User: How does a small helical protein grip a site that mixes exposed hydrophobic side chains with arginines, glutamines and open backbone? The target is a bacterial short chain enoyl-CoA hydratase (3-hydroxypropionyl-coenzyme A dehydratase), and the binder is an 87-residue minibinder.

Target: MAGFETLRLDREGPIARLILNRPAQLNAINRQMLEDLSSACESIEGDPSIKVVTLTAEGRAFCAGADLRTVQELSPDPQKWEAFTRLWHRAFNRIEALPVPVIAGVHGMALAGGLELTLVSDLVIADEEARLGDQHANFGLVAGGGGSQRLPRLIGLRRAKELMLLGHWLTAREALEWGLINRVVPTGQVREKLNELAAQLAGLSGSANRTVKMLANRGLDLPLAGGLELEIRGVTQHMSSADAREGLSAFVEKRKPKFS

Starting binder: MKELRELFEAAADGDESSAKELIRIFSSSNFSDSSDNAEPYVYMLINSVLSILDLTEEEEKEIIEADDDDEKFLRVIFEAARKRKRQ

Co-folded model of the target and the binder:
Amino acid sequence: MAGFETLRLDREGPIARLILNRPAQLNAINRQMLEDLSSACESIEGDPSIKVVTLTAEGRAFCAGADLRTVQELSPDPQKWEAFTRLWHRAFNRIEALPVPVIAGVHGMALAGGLELTLVSDLVIADEEARLGDQHANFGLVAGGGGSQRLPRLIGLRRAKELMLLGHWLTAREALEWGLINRVVPTGQVREKLNELAAQLAGLSGSANRTVKMLANRGLDLPLAGGLELEIRGVTQHMSSADAREGLSAFVEKRKPKFS
Amino acid sequence: MKELRELFEAAADGDESSAKELIRIFSSSNFSDSSDNAEPYVYMLINSVLSILDLTEEEEKEIIEADDDDEKFLRVIFEAARKRKRQ
Repeated sequence: MAGFETLRLDREGPIARLILNRPAQLNAINRQMLEDLSSACESIEGDPSIKVVTLTAEGRAFCAGADLRTVQELSPDPQKWEAFTRLWHRAFNRIEALPVPVIAGVHGMALAGGLELTLVSDLVIADEEARLGDQHANFGLVAGGGGSQRLPRLIGLRRAKELMLLGHWLTAREALEWGLINRVVPTGQVREKLNELAAQLAGLSGSANRTVKMLANRGLDLPLAGGLELEIRGVTQHMSSADAREGLSAFVEKRKPKFS
Repeated sequence: MKELRELFEAAADGDESSAKELIRIFSSSNFSDSSDNAEPYVYMLINSVLSILDLTEEEEKEIIEADDDDEKFLRVIFEAARKRKRQ
């Protein structure tokens, strides 16, 4: 059993449950958590039986941001600060690039670096009492964990600037309205509803999900014509998969497909 | 943030008026206008405090056991900070 200092990684069939586990520190992200996240991703990448990852947290908050002791220790030295931010981006980019869907379930607070962690998830659900916000401006800081880039791409430039410049935060309902999250669920039901969504994804084609995630994520970085070329190649590769054959056969035979 | 930090420091020094005010701000920040709600800012303050406290296992357990009881949660943190000032 791989032990992580700051996380738990549990398995239930094709579902990997990644759980932030510094609840007494509001799951603040320190250097060790960045290393643990990278190691958890490596473990997930190495297990082809995993078809979906859920991301949740223990305690009263999802994640209140970066560990401020770490920030204070490193920020006075530009070389150490740059190295830390590169470590952060390597970990978060690795989550974003996982070859399976990642679904975050947000309860409590997702603030600053905690918000940035939701931005590398493929889907996000939050309970009615959750709060989501960049918050960096309230401390004279700037979103350095990807928020300045991912947030405007997700919710549009003016809404992103409102959160980042003014240090505002959103209720779960506002986050849904702004396109920051996919769904609001009743308080106390985040884990239950997340499990339902994960089971649905696990029952679908892993090859198709992997292809869609890659096309959506990478295609947005390309001009339209380049994204369409990427689509042609990705779909063509998927069409030679066992899942594509099973899906077509099941449709013709009017039965439920059994994807691998 | 300066005003909330001053309330925290006074509460950690044992000023019950300041403790009650900070608890009220933290607990009363529910689903009103987001621009008026100070709850996330208090969370950022608490994050800064917890980042520099070396909590004992007992203190960590007390924080976790407070669960969603906002007053209990904050009072454990006030006391943890107070202990470090006496040392």

Reply: It has to cover the hydrophobic patches while giving buried polar groups partners to replace water. Every structure and outcome here is computed, and none is measured.

In the starting model, binder helix 4 lies across the site. Its Y43, I46 and L50 meet target L26, M44 rests against target L111 and F139, and N47 and S51 hydrogen-bond to target backbone. Each trial is compared with the parent sequence, the best design so far.

User: How does F26L+F73W rank against the parent sequence?

Reply: Above it in predicted binding, so both mutations carry forward. In binder helix 6, W73 touches target L26 and R60, as the phenylalanine does. In helix 2, the smaller leucine only grazes target R60. The broader indole may cover the leucine and arginine better, but neither mutation is tested alone.

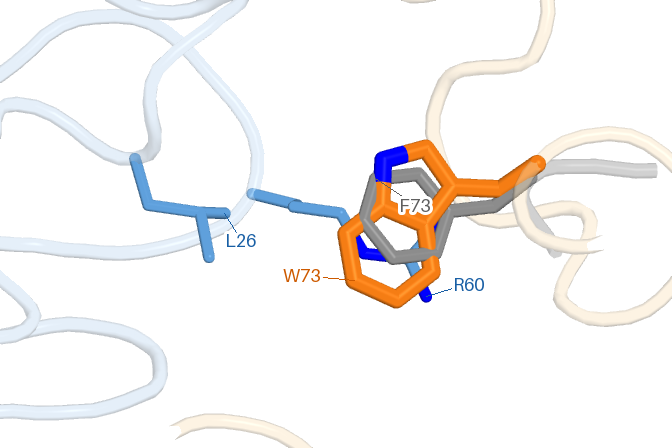
F73W beside target L26 and R60, with the old side chain gray, the new one orange and target residues blue. In every panel, a dashed line is a polar contact in that particular model; a bond that most other predictions lack is treated as absent in the text.

User: Is P40W+I63M affinity-enhancing, affinity-reducing or neutral?

Reply: Strongly affinity-reducing in the prediction, with no reliable bound arrangement. In the parent, P40, early in helix 4, nestles among target M109, L111, R131 and W169, while I63 in helix 5 touches target A24. Tryptophan plausibly overfills the proline's space, though I63M may contribute.

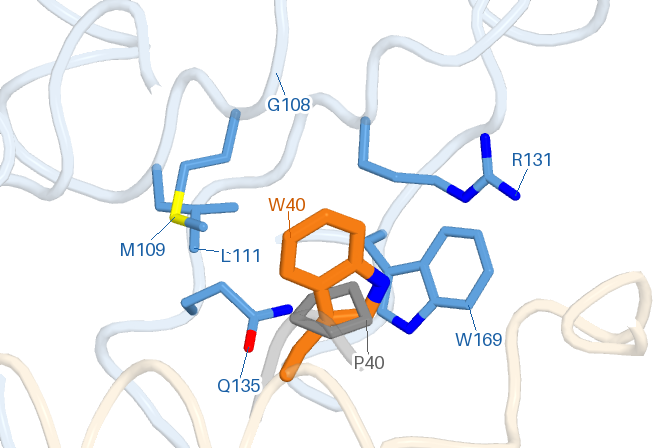
P40W with target M109, L111, R131 and W169.

User: Is Y41G+E60Q a stronger binder?

Reply: No, it is predicted to be equivalent, and the parent stays. Glycine gives up the tyrosine's contacts with target N138 and W169. Binder Q60, in helix 5, still touches target A24 but loses the hydrogen bond to Q25. Neither the ring nor that bond appears essential, although new contacts from binder F31 and Y43 may compensate.

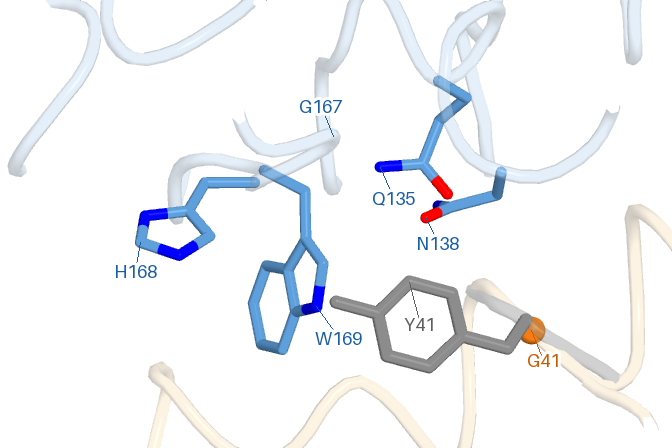
Y41G near target Q135, N138 and W169.

User: Where does F31S+D68G rank?

Reply: Level with the parent in predicted binding. In helix 3, binder F31 lies against target E129 and R131, whereas serine only brushes R131. Binder loop position 68 scarcely reaches target R60 either way. Covering this charged patch with a ring seems to be worth little.

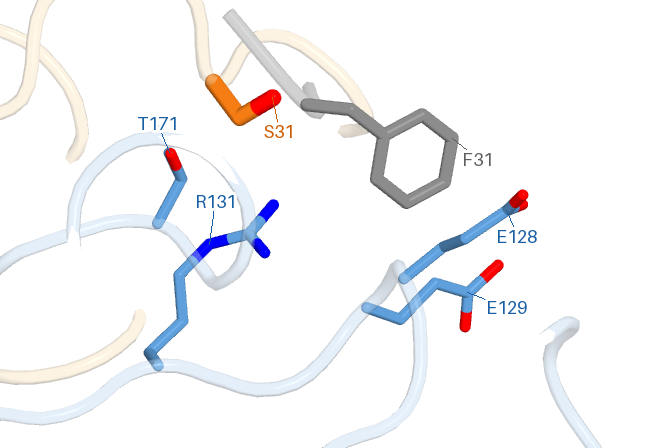
F31S near target E129 and R131.

User: How would you categorise F31L+L50G?

Reply: As sharply affinity-reducing, by prediction, and the binder finds no dependable placement. In the parent, L50 in helix 4 sits against target Q25 and L26. Glycine removes that side chain and tends to destabilise helices. Since position 31 tolerates serine, L50G is the likelier cause.

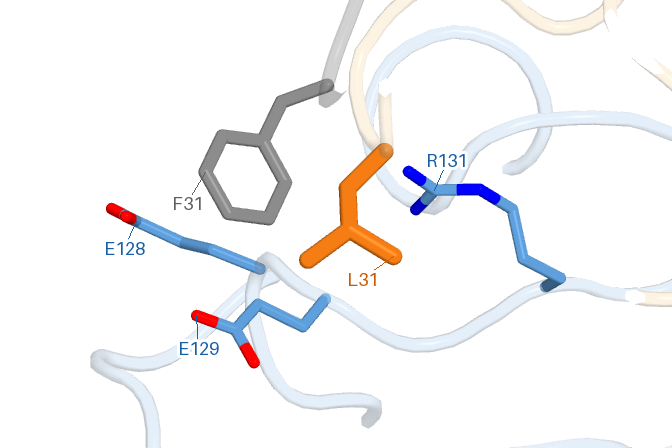
F31L near target E129 and R131, with the variant laid onto the earlier design's pose.

User: Does F31Y+S35N bind more strongly?

Reply: No, the modelled binding is about the same. Binder Y31 only skims target R131 and T171, loosening the phenylalanine's contact. Loop residue 35 goes from no consistent contact to a light touch on target H168 and W169. Both positions look peripheral.

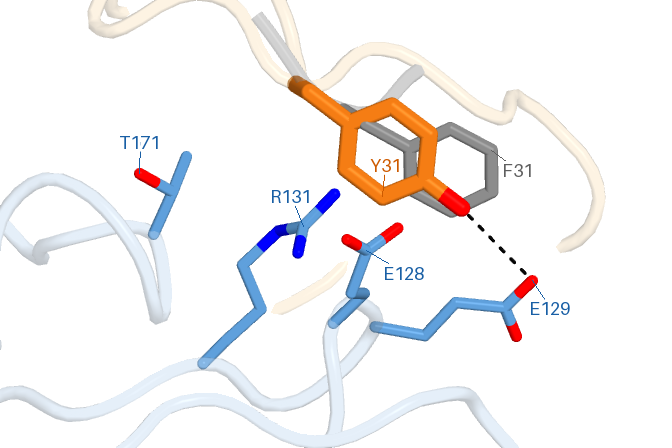
F31Y near target E129, R131 and T171.

User: How does N30M+D33S compare with the parent?

Reply: Its predicted binding falls far below. Both positions are in helix 3. Binder N30 makes a backbone hydrogen bond to target R131, which disappears with methionine, while position 33 has no lasting contact before or after. Binder Y41 and L45 take up contact with target F139 as M1 loses it. The binder may shift, but these contacts do not explain so large a drop.

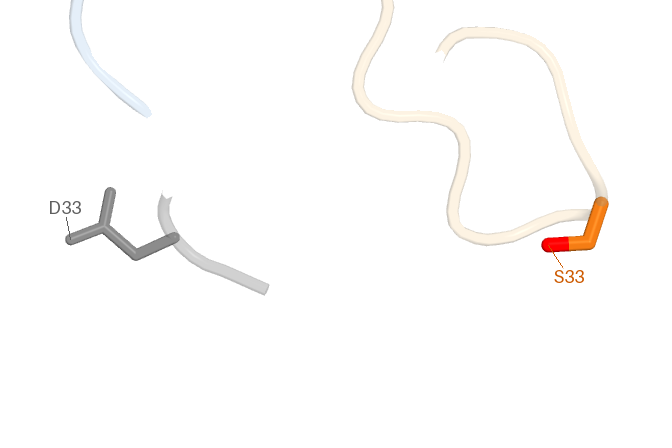
D33S, with the old binder laid onto the new pose and no target residue close enough to draw.

User: Which category fits D33Y+M44Q?

Reply: Affinity-reducing, according to the prediction. Binder position 33 still stays clear of the target. M44 lies against target L111, Q135 and F139. Glutamine keeps L111 and F139 and adds a hydrogen bond to the backbone of target A64. That bond may not repay the cost of burying an amide among hydrophobic residues, though D33Y could also matter.

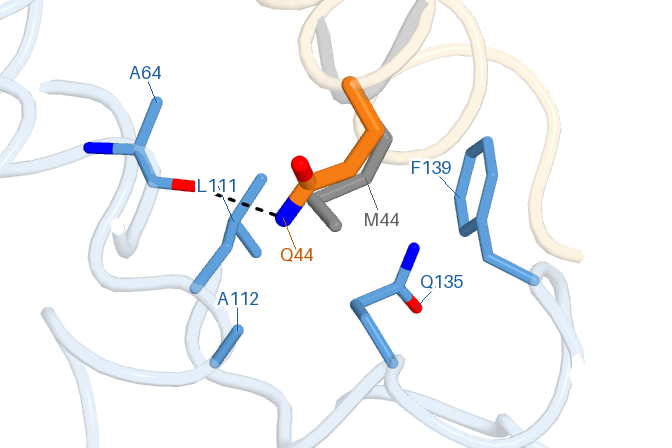
M44Q with target A64, L111, Q135 and F139.

User: Is L26F+I46L stronger than the parent?

Reply: No, it is expected to be weaker. Restoring phenylalanine at binder position 26 leaves only a faint contact with target R60. Binder I46 rests on target L26, but leucine hardly reaches it, and binder L50 loses target Q25. Isoleucine's branching may fit better here, although the reversion could share the blame.

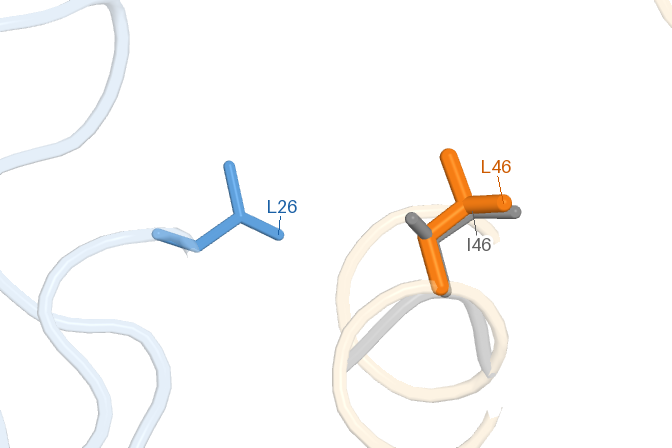
I46L beside target L26.

User: What rank does L50F+D67L take?

Reply: Far below the parent in predicted binding, with no convincing complex. Phenylalanine may be too bulky for the leucine's place against target Q25 and L26. Binder D67 hydrogen-bonds to target R60 through its backbone, and leucine could reshape that loop while removing a negative charge near the arginine. Either could be responsible.

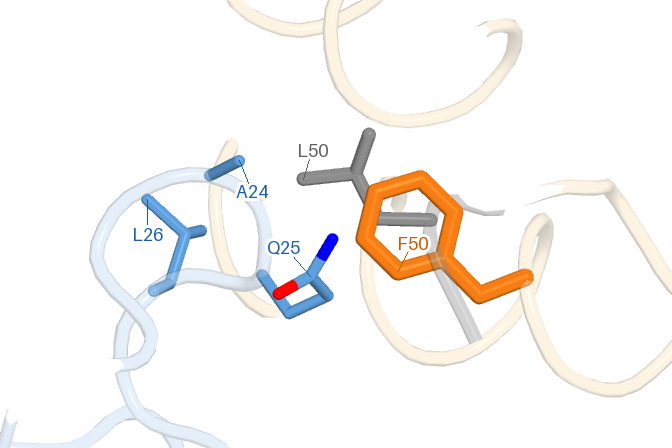
L50F with target A24, Q25 and L26.

User: What is the effect of Y43F+E60D on affinity?

Reply: A large predicted reduction, and the binding mode becomes uncertain. Binder Y43 contacts target L26, A61 and M109 and hydrogen-bonds to R60. Phenylalanine lacks the hydroxyl, while aspartate shortens binder E60's reach toward target Q25. Because the Q25 bond is lost without evident harm in the E60Q variant, suspicion leans toward the hydroxyl.

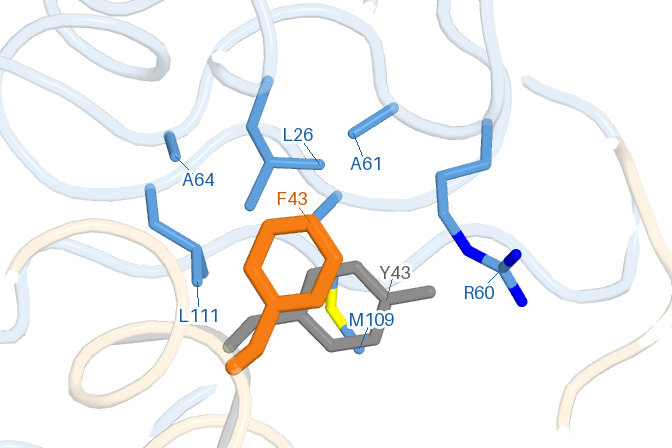
Y43F with target L26, R60, A61 and M109.

User: Does D54E+D69E make a stronger binder?

Reply: No, a weaker one is predicted. Both are binder loop residues. D54 only grazes target R69 in this parent, and the longer glutamate forms a salt bridge with it. Binder E69 loses the aspartate's slight contact with target R60, and Y43 loses its hydrogen bond to that arginine. An exposed salt bridge may be too little to offset those losses.

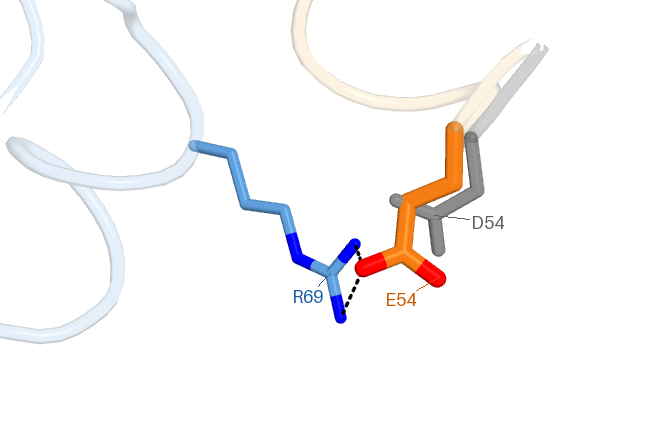
D54E beside target R69.

User: Where does A38D+Y41E stand against the parent?

Reply: Above it in predicted binding, and it becomes the parent sequence. Binder position 38 has no persistent contact either way. E41 trades the tyrosine's hold on target N138 and W169 for light touches on Q135, N138, G167 and W169, and binder Y43 settles against target R60. The contacts do not clearly explain the gain. Acidic residues near the start of a helix often stabilise it, which could apply to either mutation in helix 4.

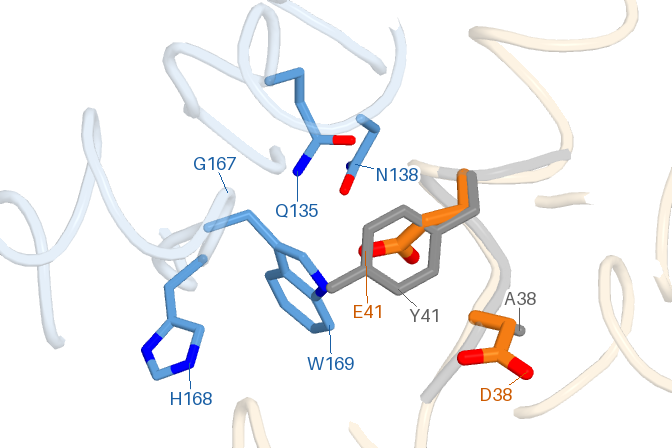
Y41E and A38D near target Q135, N138, G167 and W169.

User: How is E41S+L50S categorised?

Reply: As heavily affinity-reducing in the model. Binder S41 keeps just a faint touch on target Q135. S50 only skims target A24 and Q25, leaving L26, and binder I64 loses target A24. A new hydrogen bond from binder D38 to target W169 does not rescue it. An earlier parent tolerates glycine at 41, so losing the leucine is probably the larger cost.

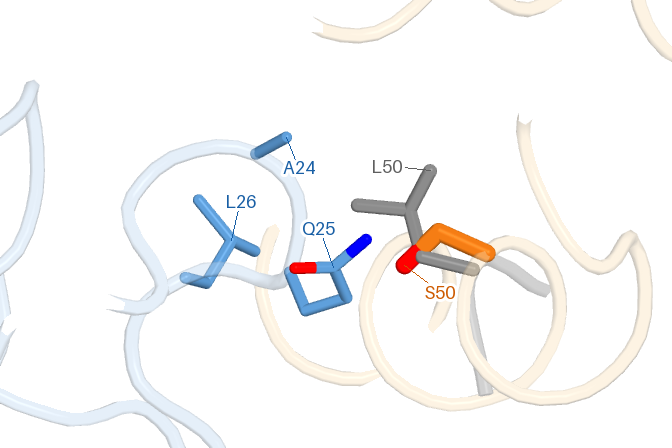
L50S with target A24, Q25 and L26.

User: Is N30E+Y43Q a stronger binder?

Reply: No, it is predicted to be far weaker. Binder position 30 loses what is now a marginal contact with target R131. Q43 retains target M109 but gives up L26, A61 and R60, including the hydrogen bond, and binder N47 loses its bond to the backbone of target A66. Glutamine apparently cannot replace the ring, though both variants at position 30 fare badly, so N30E may contribute.

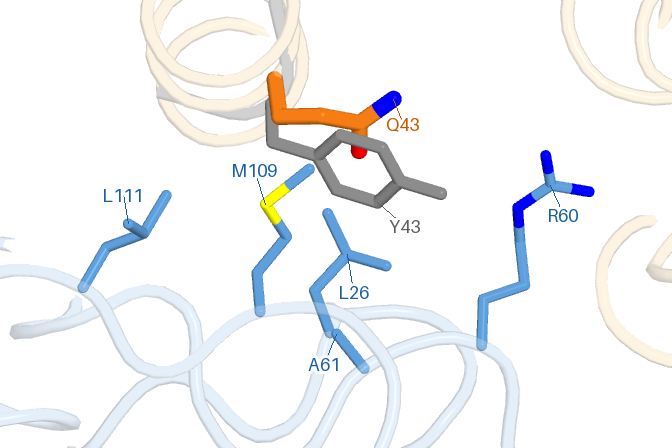
Y43Q with target L26, R60, A61 and M109.

User: How does D33H+L50H rank?

Reply: Far below the parent in predicted binding, without a trustworthy pose. Binder D33 has no regular target contact to lose, whereas histidine replaces L50 with a polar ring beside target L26. Small, aromatic and polar replacements all accompany large losses, suggesting a need for leucine's shape and hydrophobicity, though each comes with a second mutation.

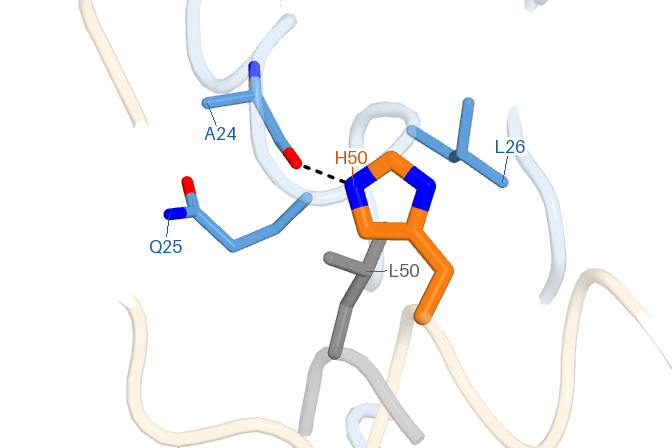
L50H with target A24, Q25 and L26.

User: And how would you categorise I52N+R86E?

Reply: As affinity-enhancing by prediction, so both mutations are kept. At the end of helix 4, I52 bonds to target R69 only through its backbone, whereas asparagine hydrogen-bonds to target Q72. Binder position 86, in helix 6, makes no stable contact before or after. Binder E41 also closes onto target N138 and F139, and binder R5 bonds to the backbone of N138. An amide plausibly suits this polar rim, but the charge reversal at 86 may help too.

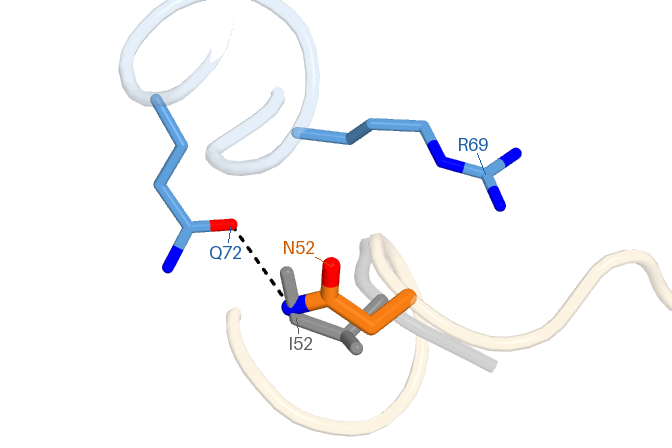
I52N with target R69 and Q72.

User: Which design is best overall?

Reply: That one, carrying F26L+A38D+Y41E+I52N+F73W+R86E. Its predicted binding is far better than the starting binder's, and its interface is modelled with confidence.

Best sequence: MKELRELFEAAADGDESSAKELIRILSSSNFSDSSDNDEPEVYMLINSVLSNLDLTEEEEKEIIEADDDDEKWLRVIFEAARKRKEQ

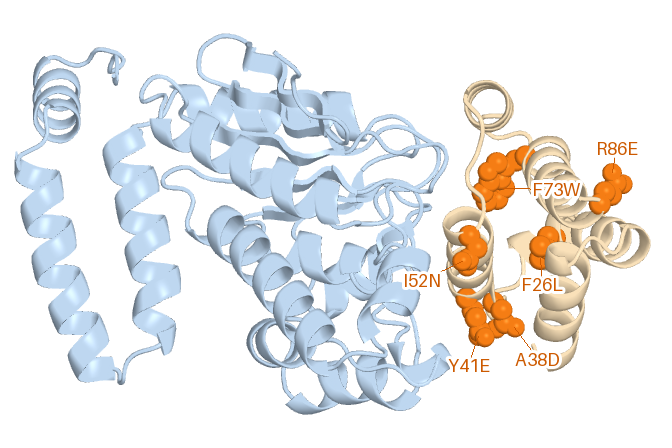
The whole final complex, with the target pale blue, the binder pale orange and side chains that differ from the start as orange spheres.

User: What does this target want from a binder?

Reply: The predictions favor an intact face on binder helix 4, bearing in mind that paired mutations leave individual roles inferred. That means compact P40 against target M109 and W169, hydrophobic M44 against L111 and F139, and aliphatic I46 and L50 against L26. Binder Y43 supplies both a ring for the hydrophobic surface and a hydroxyl for target R60. N47 and S51 satisfy target backbone, though neither is varied.

Around that face, the predictions favor binder W73 over target L26 and R60, paired with leucine at 26, along with acidic residues at 38 and 41 and an amide at 52 facing target Q72. Binder position 31 accepts serine or tyrosine.

They disfavor bulk at binder position 40, phenylalanine or glutamine at 43, glutamine at 44, and small, polar or aromatic residues at 50. Changing binder N30 also looks risky. An added hydrogen bond or salt bridge is not enough when the central contacts suffer.